# Reading a Mixed Helical Surface: A Nanobody Against a Nucleotidyltransferase

One glutamate stood at the heart of this site, a negative charge on a helix with oily side chains close by. The target was a nucleotidyltransferase from Pseudomonadota, shown here perhaps as a single domain; the binder was a nanobody. Every structure and binding effect described below was computed, not measured in a laboratory. Numbering ran sequentially along each chain.

Target sequence: MERLTRRLALARQALETLLELTILKAPNRIERDAAIQRFEYTVEACWKAAQAVLDTRFGVVVASPKPVVRACAQNGLLTEADGHAAMAMIDDHNLTSHTYNENLAAAIHGRLATHAGLMERWLEALENSAKVE

Starting nanobody: QVQLVESGGGSVQAGGSLRLSCAASGSISSLLVMGWYRQAPGKQRELVAAIDRDGNTLYADFVKGRFTISRDNAKNTVYLQMNSLKPEDTAVYYCKALELGAIRPGELDPYWGQGTQVTVSS

The two are predicted to dock like this:
Amino acid sequence: MERLTRRLALARQALETLLELTILKAPNRIERDAAIQRFEYTVEACWKAAQAVLDTRFGVVVASPKPVVRACAQNGLLTEADGHAAMAMIDDHNLTSHTYNENLAAAIHGRLATHAGLMERWLEALENSAKVE
Amino acid sequence: QVQLVESGGGSVQAGGSLRLSCAASGSISSLLVMGWYRQAPGKQRELVAAIDRDGNTLYADFVKGRFTISRDNAKNTVYLQMNSLKPEDTAVYYCKALELGAIRPGELDPYWGQGTQVTVSS
């Protein structure tokens, strides 16, 4: 209960900051790298919160991001379409260790608004599922 | 360090208007985004609106065109014009500024104002 509530609160706080950063149209390199780093953190917080919801509310134990996404789609915490989008988001998260590549960093940054919208829908579903009654 | 001073809160009747102001001072050159959050009794704090240095904006869905965020760069002040106020808009409104951290690359430092009460009577 308290661990689940804390996980959800951390994910919500991370997402709020990421959403604010998505309004930057022409970030410089430092600002872009900050937005990508916040994206990394937010994805981590979201799938960890999803893992906790799956365990606590659904009795499903999964240990890594893509299995968590798959289980969320299977249990109605993501739509089928958003499950596919979340898989692509996890791929971008895995690519962030290579953002010394300027073209890759720009491409990931260009997708951040789409990813943040997905995580908003995902986190809303997780929060609703965590409410008992 | 950044300091935020809010003003403009108060009580109004439903359908009325208020304008909130938030003046930023201190080490403000690294501010990326400023905005407004609100917290009603028993609810989580939620984003209302945000604006960056270039004037790009973001609004929560519940705003539905009733609120407008704006920025005066010369004064380092952001405003929230709130029109067509409803009783459900009753909350403490907080100014937030997001600074790019100088010590750890990519770290983001949020600063919060003390909050200003907005009360909308039916």
């Amino acid at each position: 209960m308290e661990r689940l509530t804390r996980r959800l609160a951390l994910a919500r706080q991370a997402l709020e900051t990421l959403l604010e950063l998505t309004i930057l149209k022409a970030p410089n390199r430092i600002e872009r790298d900050a937005a990508i780093q916040r994206f990394e953190y937010t994805v981590e917080a979201c799938w960890k919160a999803a893992q906790a919801v799956l365990d606590t509310r659904f009795g499903v134990v999964v240990a890594s991001p893509k299995p968590v996404v798959r289980a969320c789609a299977q249990n109605g915490l993501l739509t089928e379409a958003d499950g596919h989008a979340a898989m692509a988001m996890i791929d971008d998260h895995n690519l962030t260790s290579h953002t010394y590549n300027e073209n890759l960093a720009a491409a990931i940054h260009g997708r951040l608004a789409t990813h943040a919208g997905l995580m908003e829908r995902w986190l809303e579903a997780l929060e609703n599922s965590a409410k008992v009654e | 360090q950044v300091q935020l001073v809010e003003s403009g809160g108060g009580s109004v009747q439903a359908g009325g208007s208020l304008r909130l102001s938030c003046a930023a001072s201190g080490s403000i050159s690294s501010l990326l985004v400023m905005g407004w959050y609100r917290q009603a009794p028993g609810k989580q704090r939620e984003l209302v609106a945000a604006i960056d240095r270039d004037g790009n904006t973001l609004y929560a869905d519940f705003v539905k065109g009733r609120f407008t965020i704006s920025r005066d760069n010369a004064k380092n002040t952001v405003y929230l014009q709130m029109n067509s106020l409803k009783p459900e808009d009753t909350a403490v409104y907080y100014c937030k500024a997001l600074e790019l951290g100088a010590i750890r690359p990519g770290e983001l430092d949020p600063y919060w104002g003390q909050g200003t009460q907005v009360t909308v009577s039916s």

The glutamate was target Glu20. In the starting model, binder Lys96 formed a salt bridge with it and binder Tyr37 a hydrogen bond. Binder Arg53 paired with a second acid, target Glu31. Binder Leu58, Leu98, Leu100 and Leu108 covered the target's greasy patches, among them Leu19, Leu21, Ile23 and Ile30. Each mutant below was compared with the template, the best design so far.

## Val33 to Thr

Val33, in the first binding loop, packed against target Ile23. The mutation kept a similar size but exchanged a methyl group for a hydroxyl. The sequence containing Val33 to Thr was predicted to bind the target more loosely, so the template stayed as it was. Thr33 lost the Ile23 contact and only grazed Glu20. Probably the lost oily contact was not repaid.

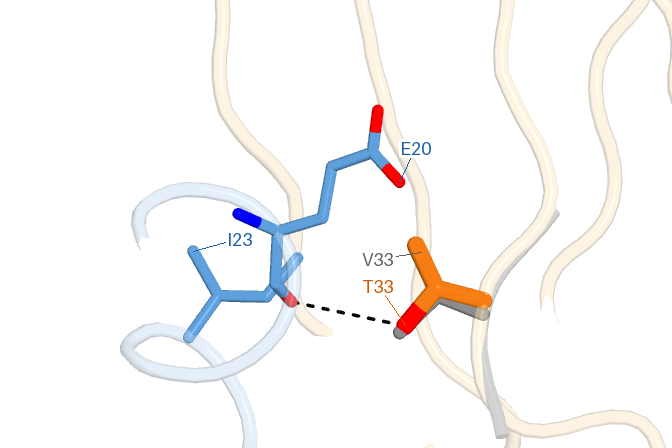
Val33 to Thr beside target Glu20 and Ile23, with the old side chain in gray, the new one in orange and the target's residues in blue. In every panel, a dashed line is a polar contact in that particular model; only those that persist from model to model count as bonds in the text.

## Val33 to Tyr, Arg53 to Tyr and Lys96 to Met

Val33 packed on target Ile23, Arg53 held Glu31 by a salt bridge, and Lys96 did the same with Glu20. This mutant placed aromatic rings at the first two positions and an uncharged chain at the third. It seems that the trio, when placed in the template, was highly unfavorable to predicted binding, and it was dropped. The model gave no reliable pose. Losing both positive charges opposite acids may have contributed, but the mutations were not separated.

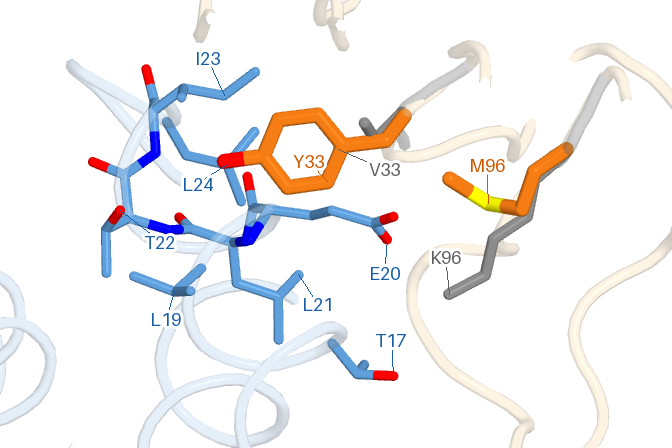
Val33 to Tyr and Lys96 to Met, laid onto the earlier design's pose near target Glu20, Leu21 and Ile23.

## Leu108 to Val

Leu108, in the third binding loop, packed on target Leu21 and Ala34. Valine was also oily, but shorter. The predicted binding outlook for Leu108 to Val was strongly negative, and leucine was retained. The mutant's placement on the target was too uncertain to read contacts from. The shorter side chain may have filled the greasy patch poorly.

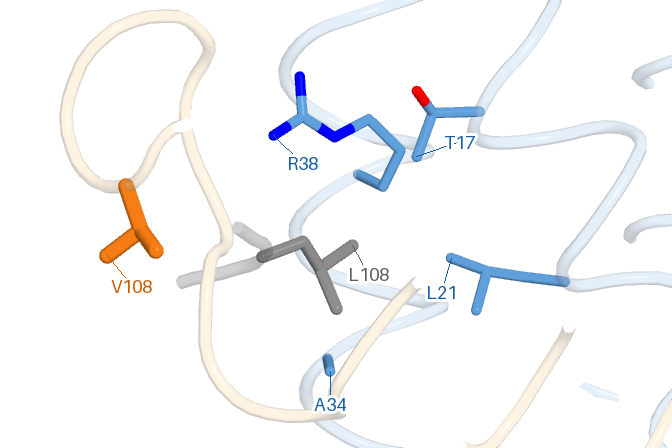
Leu108 to Val, laid onto the earlier design's pose near target Leu21 and Ala34.

## Glu107 to Leu

Glu107, next door in the same loop, made only a glancing contact with target Gln37. The mutation replaced a charged side chain with an oily one. Scoring Glu107 to Leu suggested essentially unchanged predicted binding, and the template was kept. Leu107 touched Gln37 just as lightly, while binder Leu47 now packed on Glu16 and Leu98 on Glu20. A position so marginal to the interface probably had little influence.

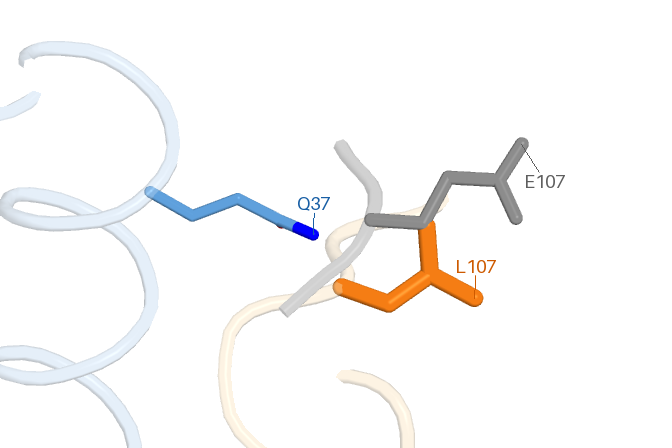
Glu107 to Leu beside target Gln37.

## Val33 to Thr, Asp54 to Glu and Glu107 to Ala

Val33 packed on target Ile23, Asp54 in the second loop had no steady contact, and Glu107 brushed Gln37. This mutant combined a hydroxyl at 33, a longer acid at 54 and a small side chain at 107. The sequence containing all three was predicted to bind the target more tightly, and it became the new template. Thr33 now packed on Ile23 and hydrogen-bonded to Glu20, while Lys96 gained a hydrogen bond to Thr17. Contacts at 54 and 107 did not change. Threonine alone had fared worse, so its benefit appeared to depend on context; the credit could not be divided.

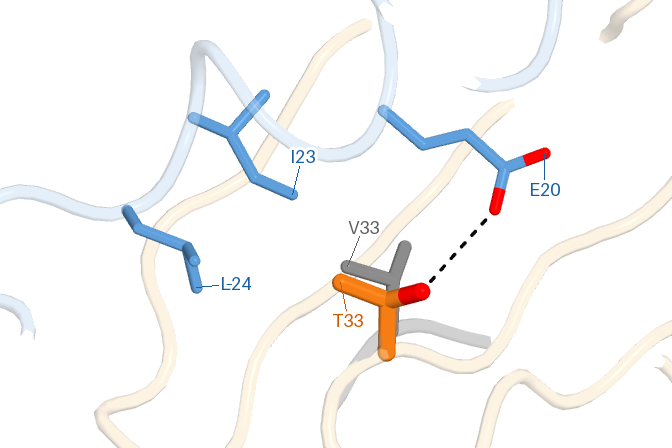
Val33 to Thr from the triple mutant, beside target Glu20, Ile23 and Leu24.

## Thr33 to Val, Leu58 to Met and Leu108 to Tyr

Thr33 touched Ile23 and hydrogen-bonded to Glu20, Leu58 packed on Leu19 and Ile23, and Leu108 covered Leu21 and Ala34. The mutations restored valine, brought in a flexible oily chain and added a polar-tipped ring. It seems that this set, when placed in the template, was very unfavorable to predicted binding; none of it was carried forward. No dependable pose emerged, and the contacts could not show which mutation did the harm.

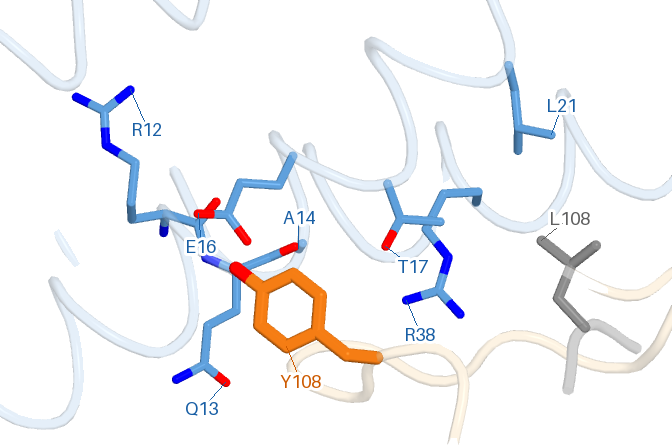
Leu108 to Tyr, laid onto the earlier design's pose near target Glu16, Leu21 and Arg38.

## Leu108 to Trp

Leu108 still packed on target Leu21 and Ala34. Tryptophan offered a much larger aromatic surface. The predicted binding outlook for Leu108 to Trp was strongly negative, and the template kept its leucine. The modelled complex was again too uncertain to interpret. Tryptophan was probably too bulky here, just as valine may have been too small.

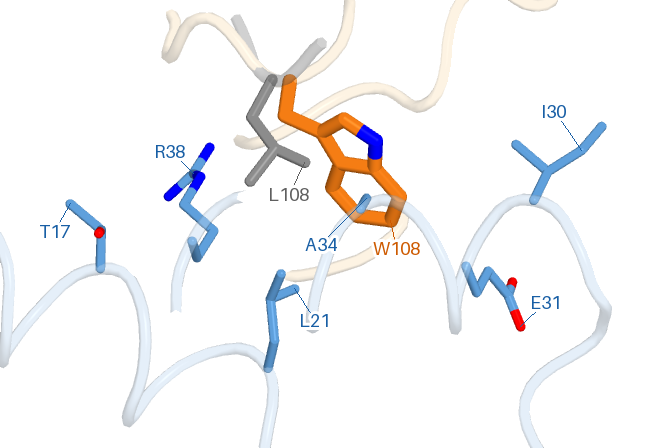
Leu108 to Trp beside target Leu21, Ile30 and Ala34.

## Arg53 to Asn

Arg53, in the second loop, formed a salt bridge with target Glu31. Asparagine was polar but shorter and uncharged. Scoring Arg53 to Asn suggested far poorer predicted binding, and arginine remained. The mutant had no trustworthy pose. Loss of the positive charge opposite Glu31 was the likeliest reason.

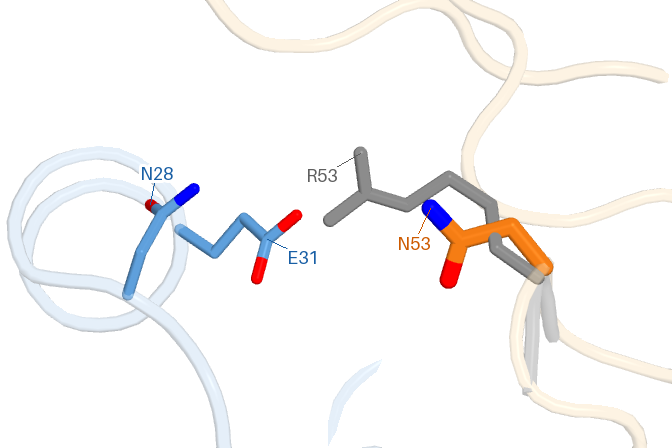
Arg53 to Asn, laid onto the earlier design's pose near target Asn28 and Glu31.

## Asp52 to Met

Asp52, also in the second loop, packed on target Ile23 and Leu24. The mutation replaced a compact acid with a long, oily side chain. The sequence containing Asp52 to Met was predicted to bind the target much more loosely, and it was set aside. Its position on the target could not be modelled with confidence. Methionine might have been expected to suit these oily neighbors, so the contacts left the result unexplained.

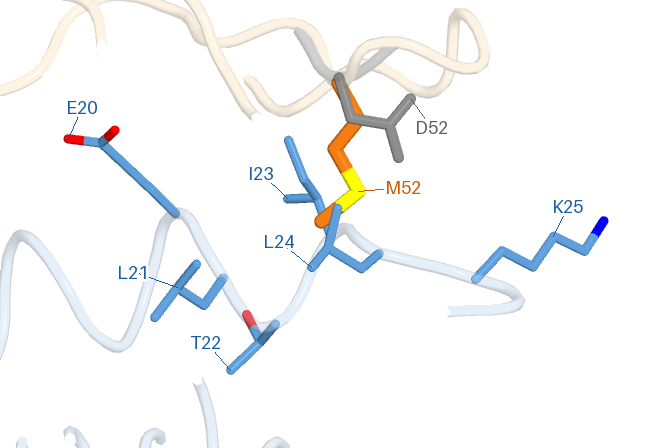
Asp52 to Met, laid onto the earlier design's pose near target Ile23, Leu24 and Lys25.

## Thr33 to Ala

Thr33 hydrogen-bonded to target Glu20 and packed on Ile23. Alanine was smaller and had no hydroxyl. It seems that Thr33 to Ala, when placed in the template, was highly unfavorable to predicted binding, so threonine stayed. The model found no convincing pose. Alanine could not replace the side-chain hydrogen bond, which probably mattered.

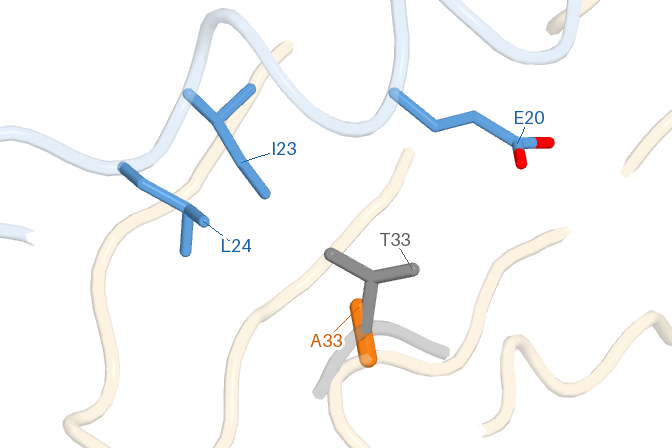
Thr33 to Ala beside target Glu20, Ile23 and Leu24.

## Asp52 to Ser

Asp52 packed on target Ile23 and Leu24. Serine was smaller, uncharged and still polar. The predicted binding outlook for Asp52 to Ser was strongly positive, and the mutant became the template. Ser52 kept both contacts and added a hydrogen bond to the backbone of Ile23. Elsewhere, Leu47 packed on Glu16 and hydrogen-bonded to it through its own backbone, and Arg53 also packed on Leu24. A small, neutral, polar side chain seemed to suit this spot.

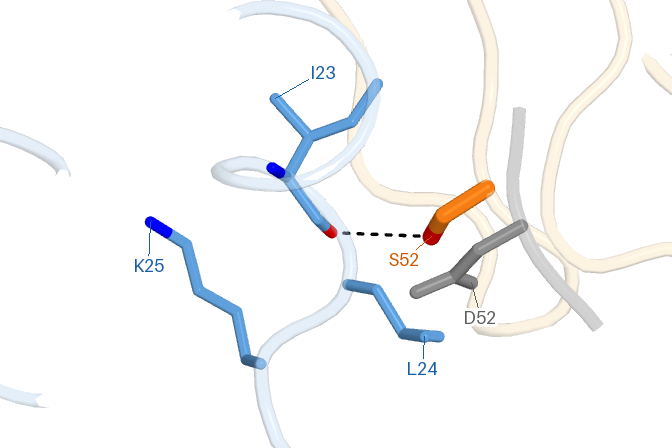
Asp52 to Ser beside target Ile23, Leu24 and Lys25.

## Pro105 to Arg

Pro105, in the third loop, had no steady contact with the target. The mutation introduced a long, positively charged side chain. Scoring Pro105 to Arg suggested better predicted binding, and arginine was carried forward. Arg105 made only a light contact with target Gln37, too little to explain the gain.

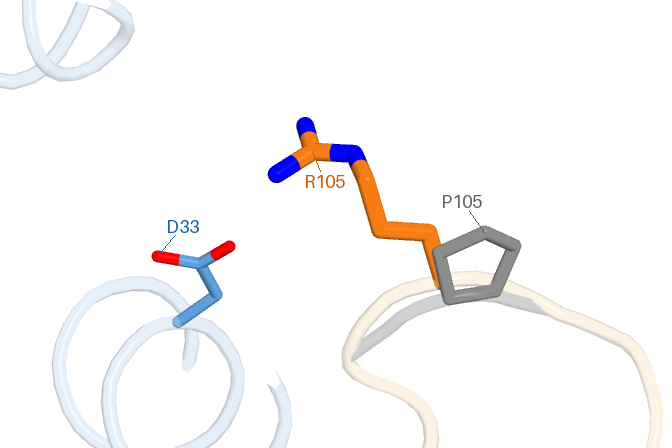
Pro105 to Arg beside target Asp33.

## Lys96 to Arg

Lys96 packed on target Glu20, formed a salt bridge with it and hydrogen-bonded to Thr17. Arginine preserved the positive charge in a larger head group. The sequence containing Lys96 to Arg was predicted to bind the target with about the same tightness, and the template was left alone. Arg96 kept all of these contacts. Tyr37 gained packing on Glu20, while Thr33 lost its packing and hydrogen bond there. The retained charge probably explained much of the similarity.

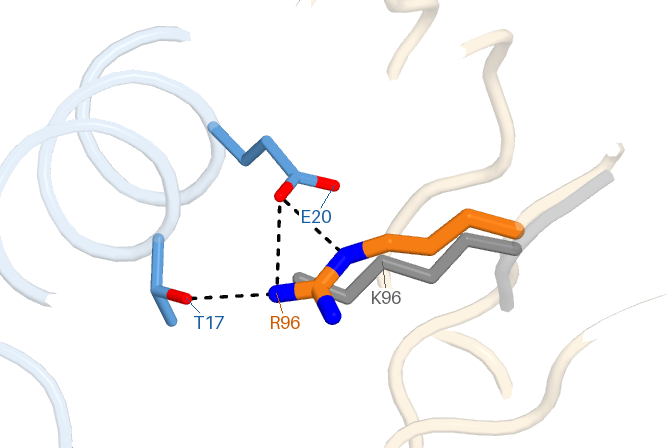
Lys96 to Arg beside target Thr17 and Glu20.

## Leu32 to Tyr

Leu32, in the first loop, packed on target Leu24 and Glu31. Tyrosine added an aromatic ring and a hydroxyl. It seems that Leu32 to Tyr, when placed in the template, was very unfavorable to predicted binding, and leucine was kept. Tyr32 held both contacts and added Leu21, yet other interactions vanished: Thr33 with Glu20 and Lys96 with Thr17, both hydrogen bonds, and Gln44 packing on Ala9. The bulkier ring may have disturbed its surroundings.

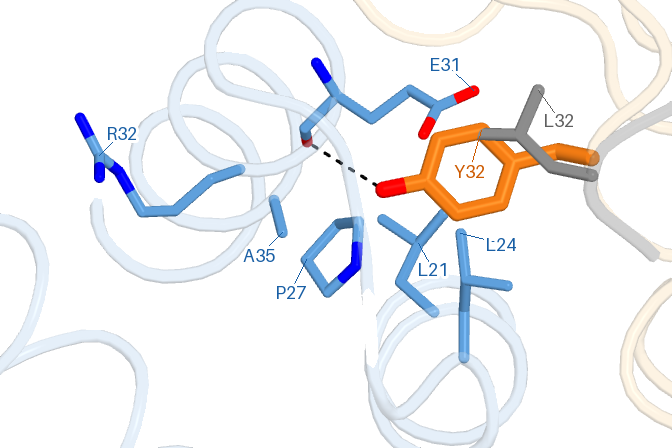
Leu32 to Tyr beside target Leu21, Leu24 and Glu31.

## Glu54 to Ile

By now Glu54 packed on target Leu24, Lys25 and Ala26 and hydrogen-bonded to the backbone of Lys25 and Ala26. Isoleucine was oily and uncharged. The predicted binding outlook for Glu54 to Ile was strongly negative, and glutamate stayed. No pose was secure enough to describe. Isoleucine's side chain could not form those hydrogen bonds, a likely cost.

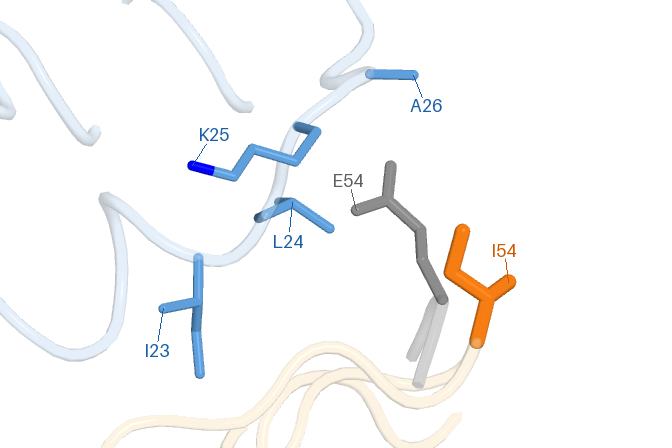
Glu54 to Ile, laid onto the earlier design's pose near target Leu24, Lys25 and Ala26.

## Leu98 to Pro, Leu100 to Gln and Leu108 to Tyr

These three leucines lined the third loop: Leu98 packed on target Thr17 and Leu21, Leu100 on Ile30, and Leu108 on Leu21 and Ala34. The mutant brought in a rigid proline, a polar glutamine and an aromatic tyrosine. Scoring the set suggested far poorer predicted binding, and the template stood. Pro98 merely skimmed Glu20 and Gln100 had no steady contact. Tyr108 packed on Thr17 and Arg38 and hydrogen-bonded to Glu20. Losing the leucines' oily contacts together was the probable cost, though no single mutation could be blamed.

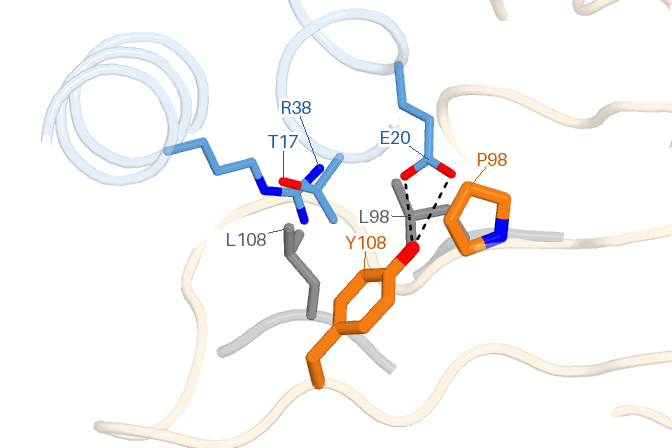
Leu98 to Pro and Leu108 to Tyr near target Thr17, Glu20 and Arg38, with the old binder laid onto the new pose.

## The final design

The Pro105 to Arg mutant remained the best design. It carried Thr33, Ser52, Glu54, Arg105 and Ala107, and was predicted to bind far better than the starting nanobody.

Final nanobody: QVQLVESGGGSVQAGGSLRLSCAASGSISSLLTMGWYRQAPGKQRELVAAISREGNTLYADFVKGRFTISRDNAKNTVYLQMNSLKPEDTAVYYCKALELGAIRRGALDPYWGQGTQVTVSS

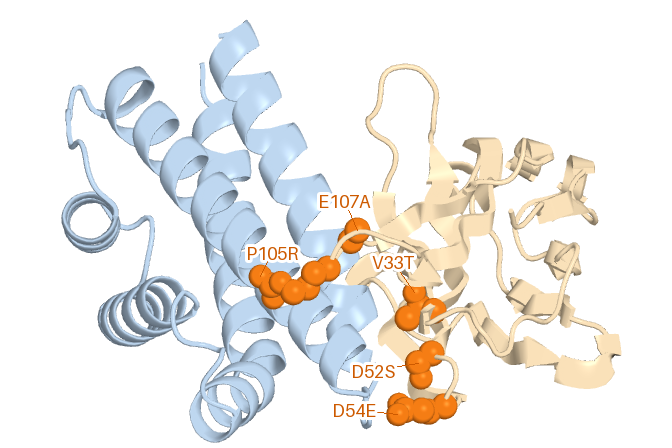
The whole final complex, with the target in pale blue, the binder in pale orange and the side chains that differ from the start as orange spheres.

## What this target wants from a binder

The predictions favored positive charge opposite the target's acids. At 96, lysine and arginine were nearly equivalent facing Glu20; at 53, arginine facing Glu31 clearly outranked asparagine.

They favored leucine at 108, where both valine and tryptophan failed alone, and at 32, where tyrosine did. Leucines at 58, 98 and 100 also covered oily surface, but were changed only in groups, so their separate value remained unproven.

Around the loop at target residues 23 to 26, small or polar groups did well. Serine at 52 was favored over aspartate and methionine, and glutamate at 54 over isoleucine. Threonine at 33 outranked alanine in the improved template, though threonine alone had not helped the starting design.

Arginine at 105 was favored for reasons the contacts left open, and 107 looked tolerant. The designs to avoid, on these predictions, were those that removed charge facing Glu31, resized Leu108, or put oily side chains at 52 or 54.